Designing a Minibinder Against a Head Decoration Protein

The target is a head decoration protein from Micrococcales, and the sequence used here may be a single domain of it. Its binding site consists mostly of loops and short stretches of strand.

Target sequence: MGIAVHKTEYQGASDPSWLGTAHGTDAAGSATLDVAKFTAATQFPLGFVRGGTPVAKITATGLYGPYTPADTTTGLGTLAGFVLWDVPVATGATREPFALYDHGKVVTARLPIAVDADGRAAVATRIQFV

Starting binder, 88 residues: SHNGTPAEIAEHRQEVIDMISQHKRAAAVLKRLLAAPKSEEVEEYIKIVKVLLRGMIRKFRKKASKFTPELQKLFEDGIVEVEKLLAQ

Folding the sequences together gives this model.
């Protein structure tokens, strides 16, 4: 089911249309992005990481980076969840706190960045993709 | 009542500041939805965002119940506008 809201009103920083439902769970929690793992020109060109950005946990540090399906060594190849709300990235910052969406429902076609079948399978016990 | 060492209190303060910031981001989304032309779909997304935001507040209040009274007040003061939006 799509949103009937005019799309241009929600383009950019705070488009919630990828959220499929909300359970009364405490799924969203505080976590930390490793900003160095993101490419500014392509992943926060406007100064923020978009809500709905797929993220993965870096095994060595416990910080979160961009979901990177080809990565087999750092943990970035295993989807962990999504950035819930846009994350402003301060100039020069190497870490930014964010709300991690790791349980619930996601409207696949509305994600700002597509997630492959392997990514969806990695979280299938806790995230329903519709 | 035990509210932590000075180092723990400093860490808790940063957690409160970060959580207020995250709630303000969610509130911006909710505010835009509340101002949008009404439809069944907009109302459904308002419900979704409200449930997520209330859940985040509830979870953090439970965690923060072990923080100093000053830090608990800091959080509550920091989300007053968020609570007003949730009530709409």
């Amino acid at each position: 089911m799509g949103i009937a809201v005019h799309k241009t009103e929600y383009q950019g920083a705070s488009d919630p249309s990828w959220l499929g439902t909300a359970h009364g769970t405490d799924a969203a929690g505080s976590a930390t992005l490793d900003v160095a793992k993101f490419t500014a020109a392509t992943q926060f060109p406007l100064g923020f990481v978009r809500g709905g950005t797929p993220v993965a946990k870096i095994t060595a540090t416990g910080l979160y980076g961009p979901y990177t399906p080809a990565d087999t060594t750092t943990g970035l190849g295993t989807l962990a969840g999504f950035v819930l709300w846009d994350v402003p990235v301060a100039t020069g910052a190497t870490r930014e706190p964010f709300a991690l969406y790791d349980h619930g429902k996601v409207v696949t076609a509305r994600l700002p960045i597509a997630v492959d079948a392997d990514g969806r399978a990695a979280v299938a016990t806790r995230i329903q993709f519709v | 009542s035990h509210n932590g060492t000075p180092a723990e209190i400093a860490e808790h303060r940063q957690e409160v500041i970060d959580m207020i910031s995250q709630h303000k981001r969610a509130a911006a989304v909710l505010k835009r939805l509340l101002a949008a032309p009404k439809s069944e779909e907009v109302e459904e997304y308002i419900k979704i965002v409200k449930v997520l935001l209330r859940g985040m507040i509830r979870k953090f209040r439970k965690k923060a119940s072990k923080f100093t009274p000053e830090l608990q007040k800091l959080f509550e003061d920091g989300i007053v506008e968020v609570e007003k939006l949730l009530a709409q």

Two binder helices face the site. Helix 1 touches the target's Pro16, Ser30, Trp85, Pro88 and the strand from Pro97 to Ala99, while helix 2 follows the target loop from Pro16 to Asp26. All structures and binding effects described here are computed rather than measured. Each variant edits the best binder so far, called the reference, and is compared with it.

The first variant combines Val29→Asn in helix 1 with Val49→Leu in helix 2. Both valines rest on target Pro16, and Val29 also meets target Ser14. Carrying these edits, the binder is predicted to be severely impaired in binding. It can no longer be placed reliably on the target. Added polarity or added bulk may spoil a nonpolar contact, but the two effects cannot be separated.

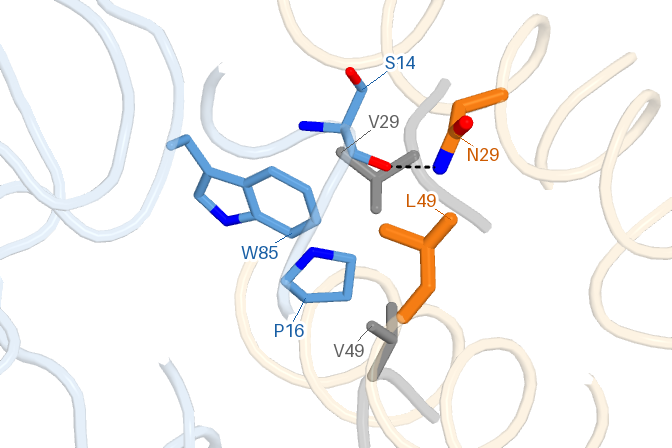
Val29→Asn and Val49→Leu, with old side chains in gray, new ones in orange, and target Ser14, Pro16 and Trp85 in blue. These views use one predicted model apiece and draw its polar contacts as dashes; the text goes by what most predictions agree on, which may be fewer bonds.

Gly55→Arg alters a helix 2 residue that only grazes target Thr25. In the prediction, this variant seems to bind less strongly than the reference. No dependable bound arrangement emerges, perhaps because arginine needs more room than the target loop allows.

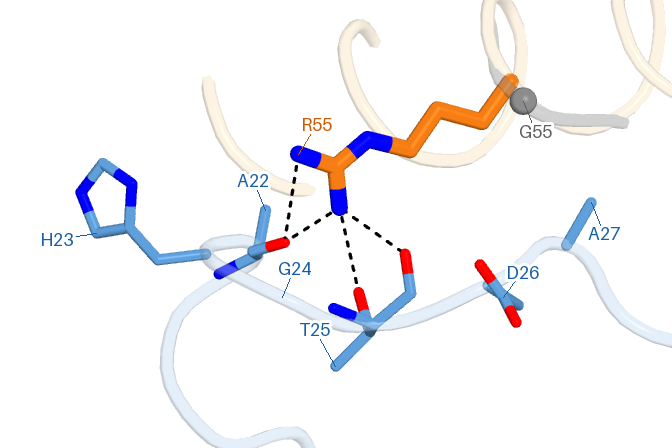
Gly55→Arg beside the target loop from Ala22 to Ala27.

Ala26→Gly removes a helix 1 methyl group that lies against target Trp85. The edit is predicted to make a far better binder, and this variant becomes the reference. Gly26 hardly meets the tryptophan, but binder Leu53 now packs against it. Glycine usually costs a helix some stability, yet here the vacated space probably lets the ring settle between the helices.

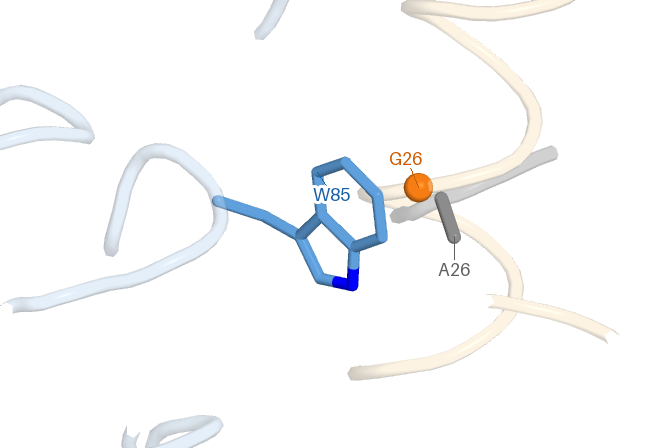
Ala26→Gly beside target Trp85.

The next variant pairs Arg32→Lys with Leu52→Phe. In helix 1, Arg32 touches target Ser14 and hydrogen-bonds to its backbone; in helix 2, Leu52 sits among target Leu19, Trp85 and Tyr101. With both edits, computed binding comes out much weaker than for the reference. Lys32 shifts to target Ala13, Phe52 adds target Ala22 and Leu84, and binder Tyr45 loses its hydrogen bonds to the target backbone. The larger ring may displace the loop, although the lysine could also be responsible.

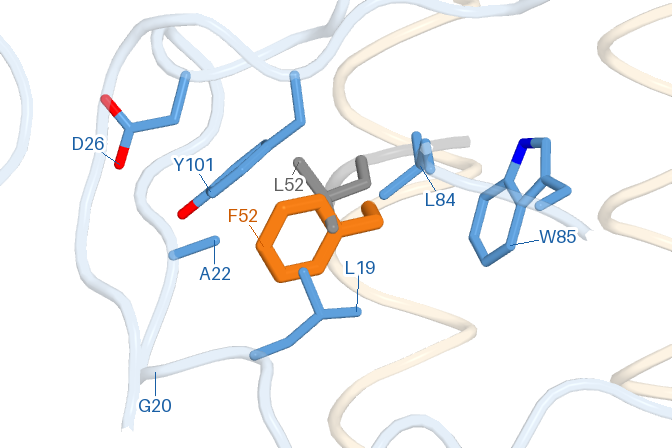
Leu52→Phe among target residues including Leu19, Ala22, Leu84, Trp85 and Tyr101.

Met19→Asn replaces a helix 1 side chain that brushes target Ser30. The modelled complex seems about as tightly bound, and the reference stands. Asn19 makes similarly faint contact with the serine, apparently offering nothing new, while binder Leu52 and Leu53 lose contact with target Trp85.

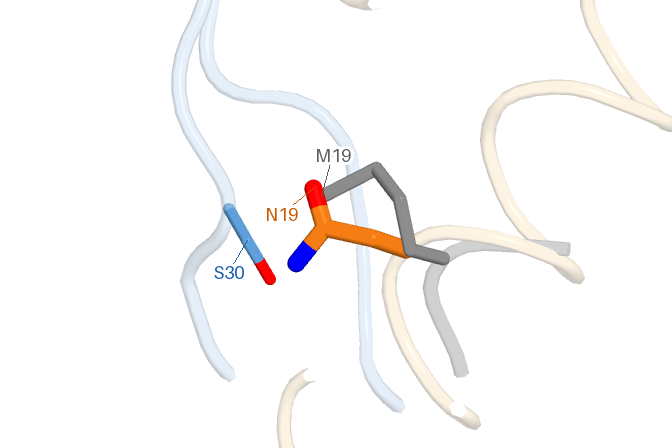
Met19→Asn beside target Ser30.

Val49→Phe enlarges a residue that, in the current reference, lies against target Trp85. In the prediction, this variant looks like a long step backward. Phe49 keeps that contact and reaches target Pro16 and Leu19, but binder Val29 loses target Trp85, and binder Leu52 and Tyr45 lose their interactions with target Leu19. The ring probably gains its contacts by crowding out its neighbors.

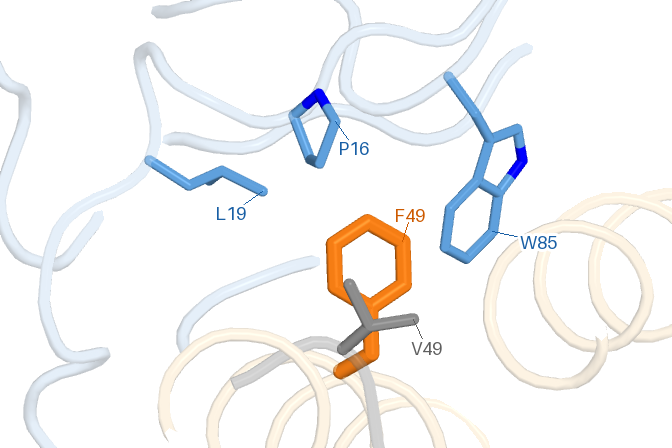
Val49→Phe with target Pro16, Leu19 and Trp85.

Gln22→Ile and Arg25→Gln come together in helix 1. Gln22 hydrogen-bonds to target Ser30 and touches Phe98 and Ala99; Arg25 lies on target Trp85 and Pro88 and bonds to the backbone of Pro97. The pair is predicted to improve binding and is carried forward. Ile22 trades its hydrogen bond for packing across target Ser30 and Pro97 to Ala99, while Gln25 retains the arginine's contacts and adds target Val87. A branched nonpolar side chain plausibly suits this strand surface, but neither edit can be credited alone.

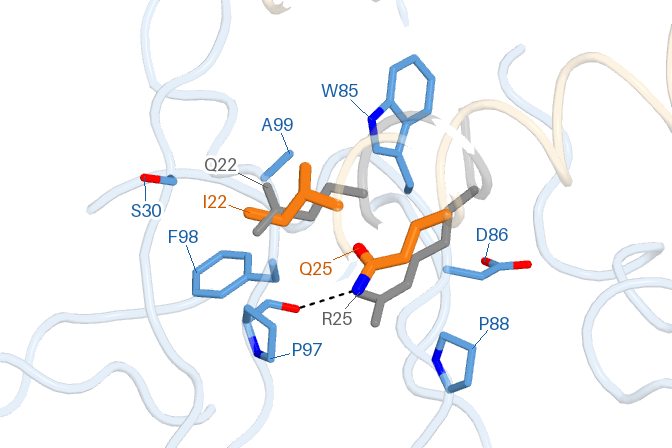
Gln22→Ile and Arg25→Gln with target residues including Ser30, Trp85, Pro88 and Pro97 to Ala99.

Met19→Asn is now made in this new reference, where the methionine still only skims target Ser30. The variant is expected to bind more strongly, and it becomes the reference. This time Asn19 hydrogen-bonds to the serine, and binder Met56 gains contact with target Gly29. Replacing binder Gln22 has probably freed the serine for a new partner, which would explain why the same edit fares differently in the two backgrounds.

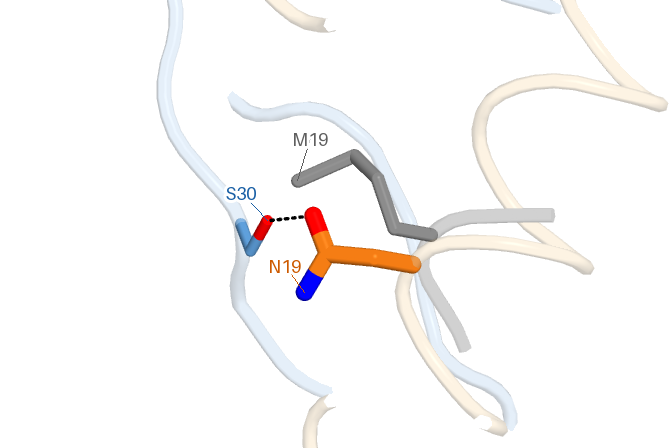
Met19→Asn with target Ser30.

Gly26→Ile is combined with Arg58→Gln in helix 2. The old residues make only glancing contact, with target Trp85 and Thr25 respectively. Against the reference, the edits are predicted to leave a far poorer binder. Its position on the target becomes uncertain. Isoleucine probably fills the space the tryptophan needs, consistent with the preference for glycine over alanine, although this variant does not isolate it.

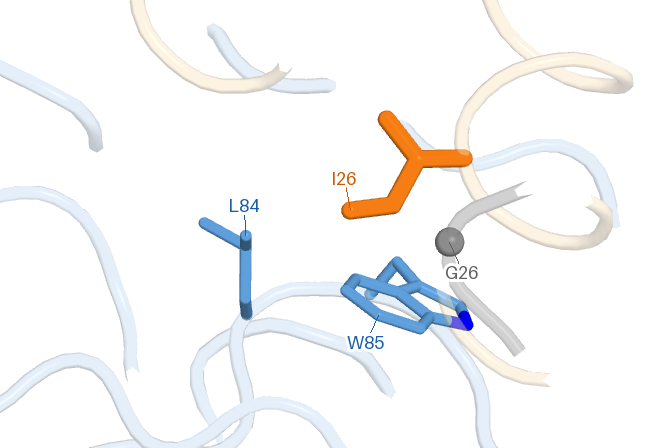
Gly26→Ile beside target Leu84 and Trp85.

Tyr45→Gln removes a helix 2 ring that rests on target Pro16 and Ser17. Computed binding comes out about equal, and the reference stays. Gln45 still touches the proline and hydrogen-bonds to target Asp15, which may offset the lost packing.

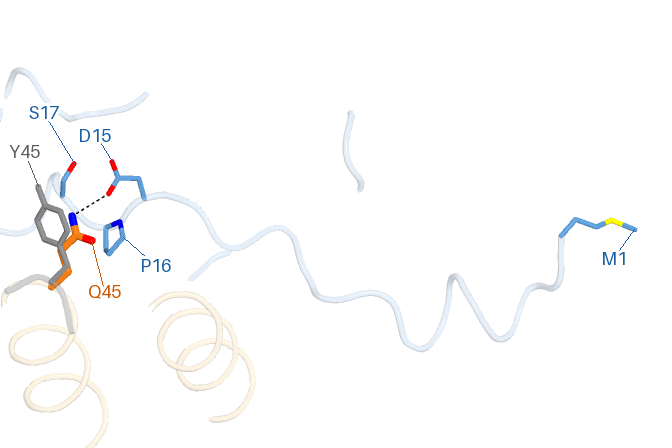
Tyr45→Gln with target Met1, Asp15, Pro16 and Ser17.

Arg58→Lys keeps the positive charge on a residue that scarcely reaches target Thr25. The modelled complex seems just as tightly bound, and the edit is not kept. Lysine makes the same marginal contact, suggesting that little depends on it.

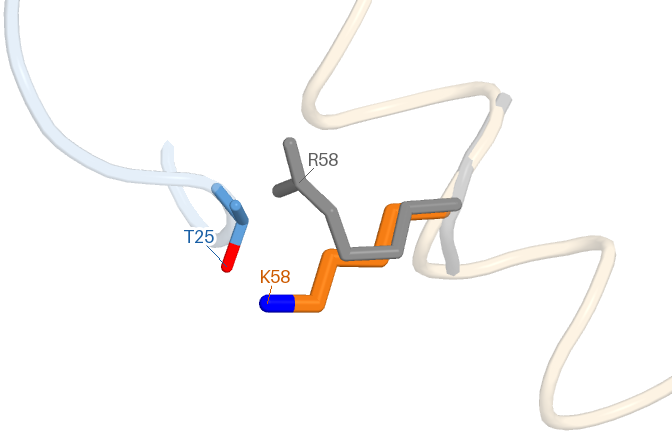
Arg58→Lys beside target Thr25.

Val49→Ile and Leu53→Tyr enlarge two helix 2 residues that both press on target Trp85. In the prediction, the variant looks like a major setback. Tyr53 stays on the ring, but Ile49 only grazes it and target Leu19, and binder Ile48 and Val51 lose target Ala22. Either edit could be responsible, though every enlargement of Val49 so far fits the idea of a tightly limited space.

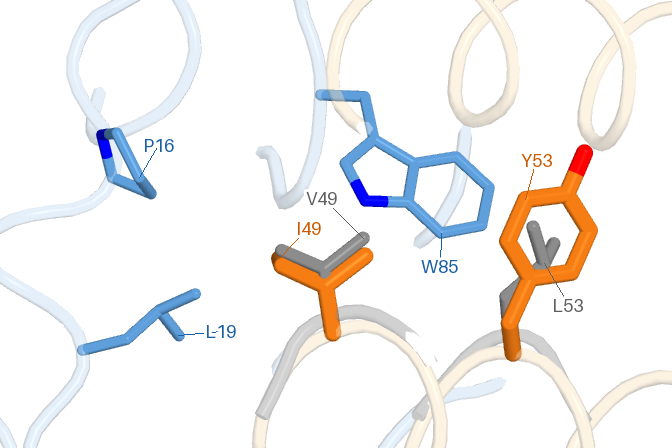
Val49→Ile and Leu53→Tyr with target Pro16, Leu19 and Trp85.

Leu33→Ile reshapes a helix 1 contact with target Pro16. Carrying it, the binder is essentially unchanged in predicted binding, so leucine stays. Ile33 still covers the proline, which apparently suffices, although binder Arg32 loses its packing against target Tyr10.

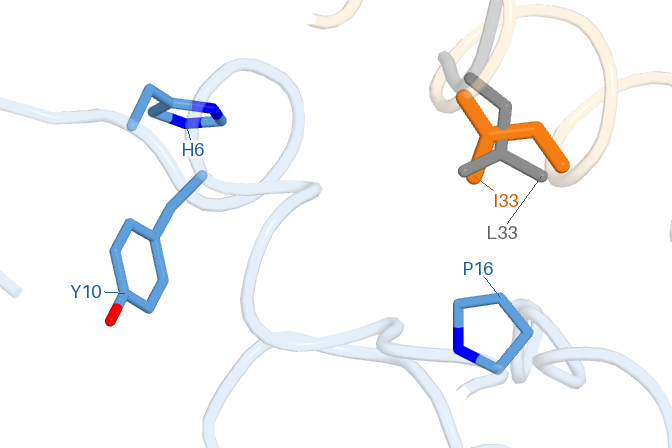
Leu33→Ile with target His6, Tyr10 and Pro16.

Ala36→Val alters a binder loop residue with no consistent target contact. The variant is expected to bind about as strongly as the reference and is set aside. Valine finds no steady partner either. Binder Arg32 again slips off target Tyr10, suggesting that this packing matters little.

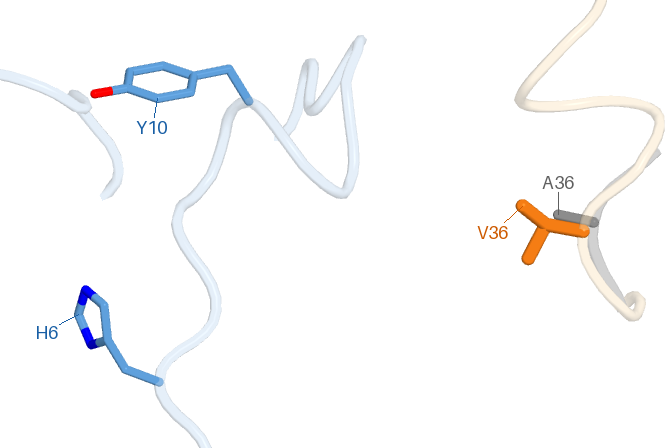
Ala36→Val with target His6 and Tyr10.

Val29→Ile lengthens a side chain that now lies on target Trp85. The edit is predicted to leave binding much as it was and is not adopted. Ile29 rests against target Asp86 instead, perhaps an even exchange.

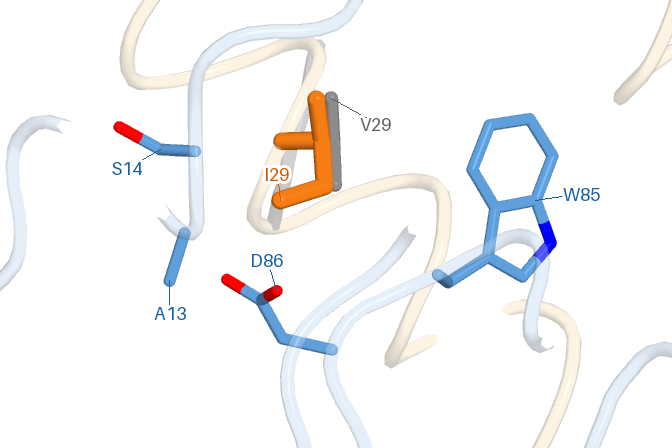
Val29→Ile with target Ala13, Ser14, Trp85 and Asp86.

Arg58→Leu removes the charge from the residue that brushes target Thr25. Computed binding comes out about level with the reference, which is retained. Leu58 has no lasting target contact, further evidence that this position is peripheral.

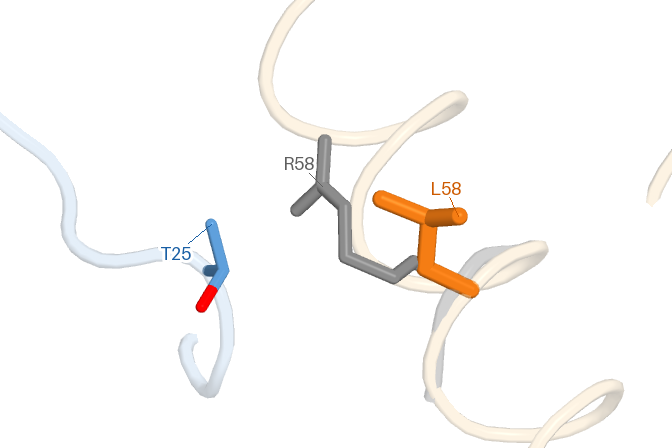
Arg58→Leu with target Thr25.

Lys59→Asp reverses the charge of a helix 2 residue that forms a salt bridge with target Asp26. The modelled complex seems about as tightly bound, and lysine stays. Asp59 sits close to a like charge, which should be unfavorable, so the contacts do not explain this tolerance.

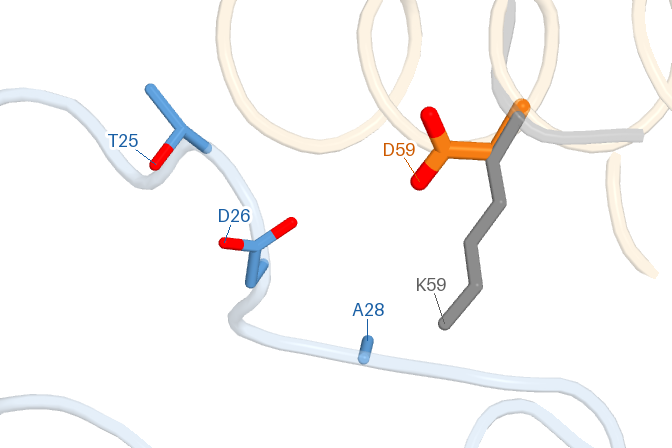
Lys59→Asp with target Thr25, Asp26 and Ala28.

Met56→Glu puts a charge on helix 2 where methionine lies against target Ala28, Gly29 and Ala99. In the prediction, the variant looks like neither a gain nor a loss, and it is not kept. Glu56 instead touches and hydrogen-bonds to target Trp85, while binder Lys59 gains a bond to the backbone of target Ala27. These interactions may compensate for the lost nonpolar contacts.

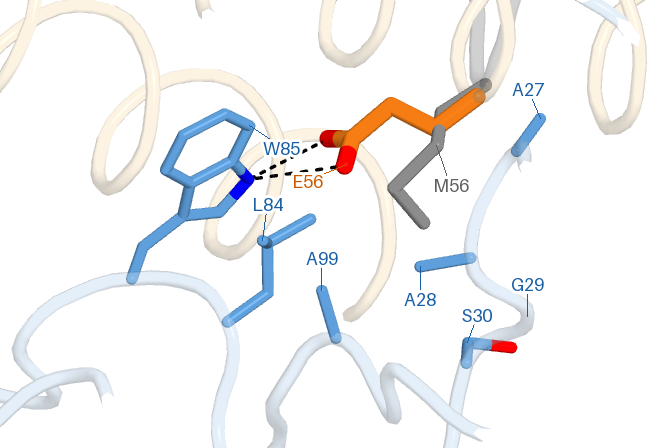
Met56→Glu with target Ala27 to Ser30, Leu84, Trp85 and Ala99.

The best design of the series carries Met19→Asn, Gln22→Ile, Arg25→Gln and Ala26→Gly. It is predicted to bind far better than the starting binder, and its interface is modelled with confidence.

Final binder: SHNGTPAEIAEHRQEVIDNISIHKQGAAVLKRLLAAPKSEEVEEYIKIVKVLLRGMIRKFRKKASKFTPELQKLFEDGIVEVEKLLAQ

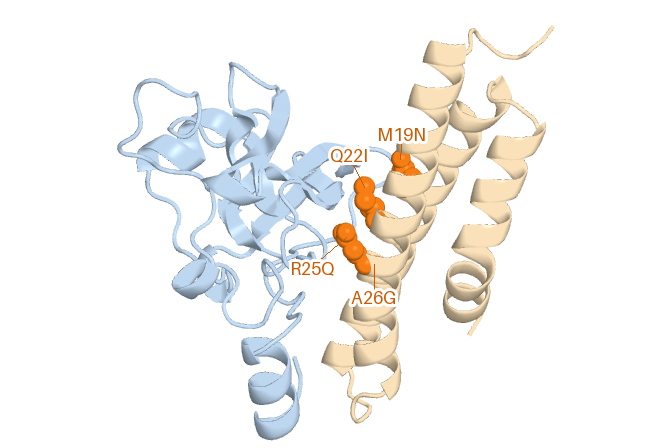
The whole final complex, with the target in pale blue, the binder in pale orange, and side chains that differ from the start as orange spheres.

The predictions favor, above all, a binder that makes room for target Trp85: glycine at position 26, with moderately sized nonpolar residues at 29, 49, 52 and 53 around the ring. Nearby, they favor nonpolar Ile22 against the target strands together with Gln25, whose amide bonds to the backbone of target Pro97. With that pair in place, the short polar Asn19 suits target Ser30. Binder positions 33, 36, 45, 56, 58 and 59 tolerate the single edits tried, as does isoleucine at 29. The predictions disfavor arginine at 55 and extra bulk near the tryptophan, most clearly alanine at 26 and phenylalanine at 49. Aromatic rings at 52 or 53 and asparagine at 29 also warrant caution, although the evidence against them comes only from paired edits.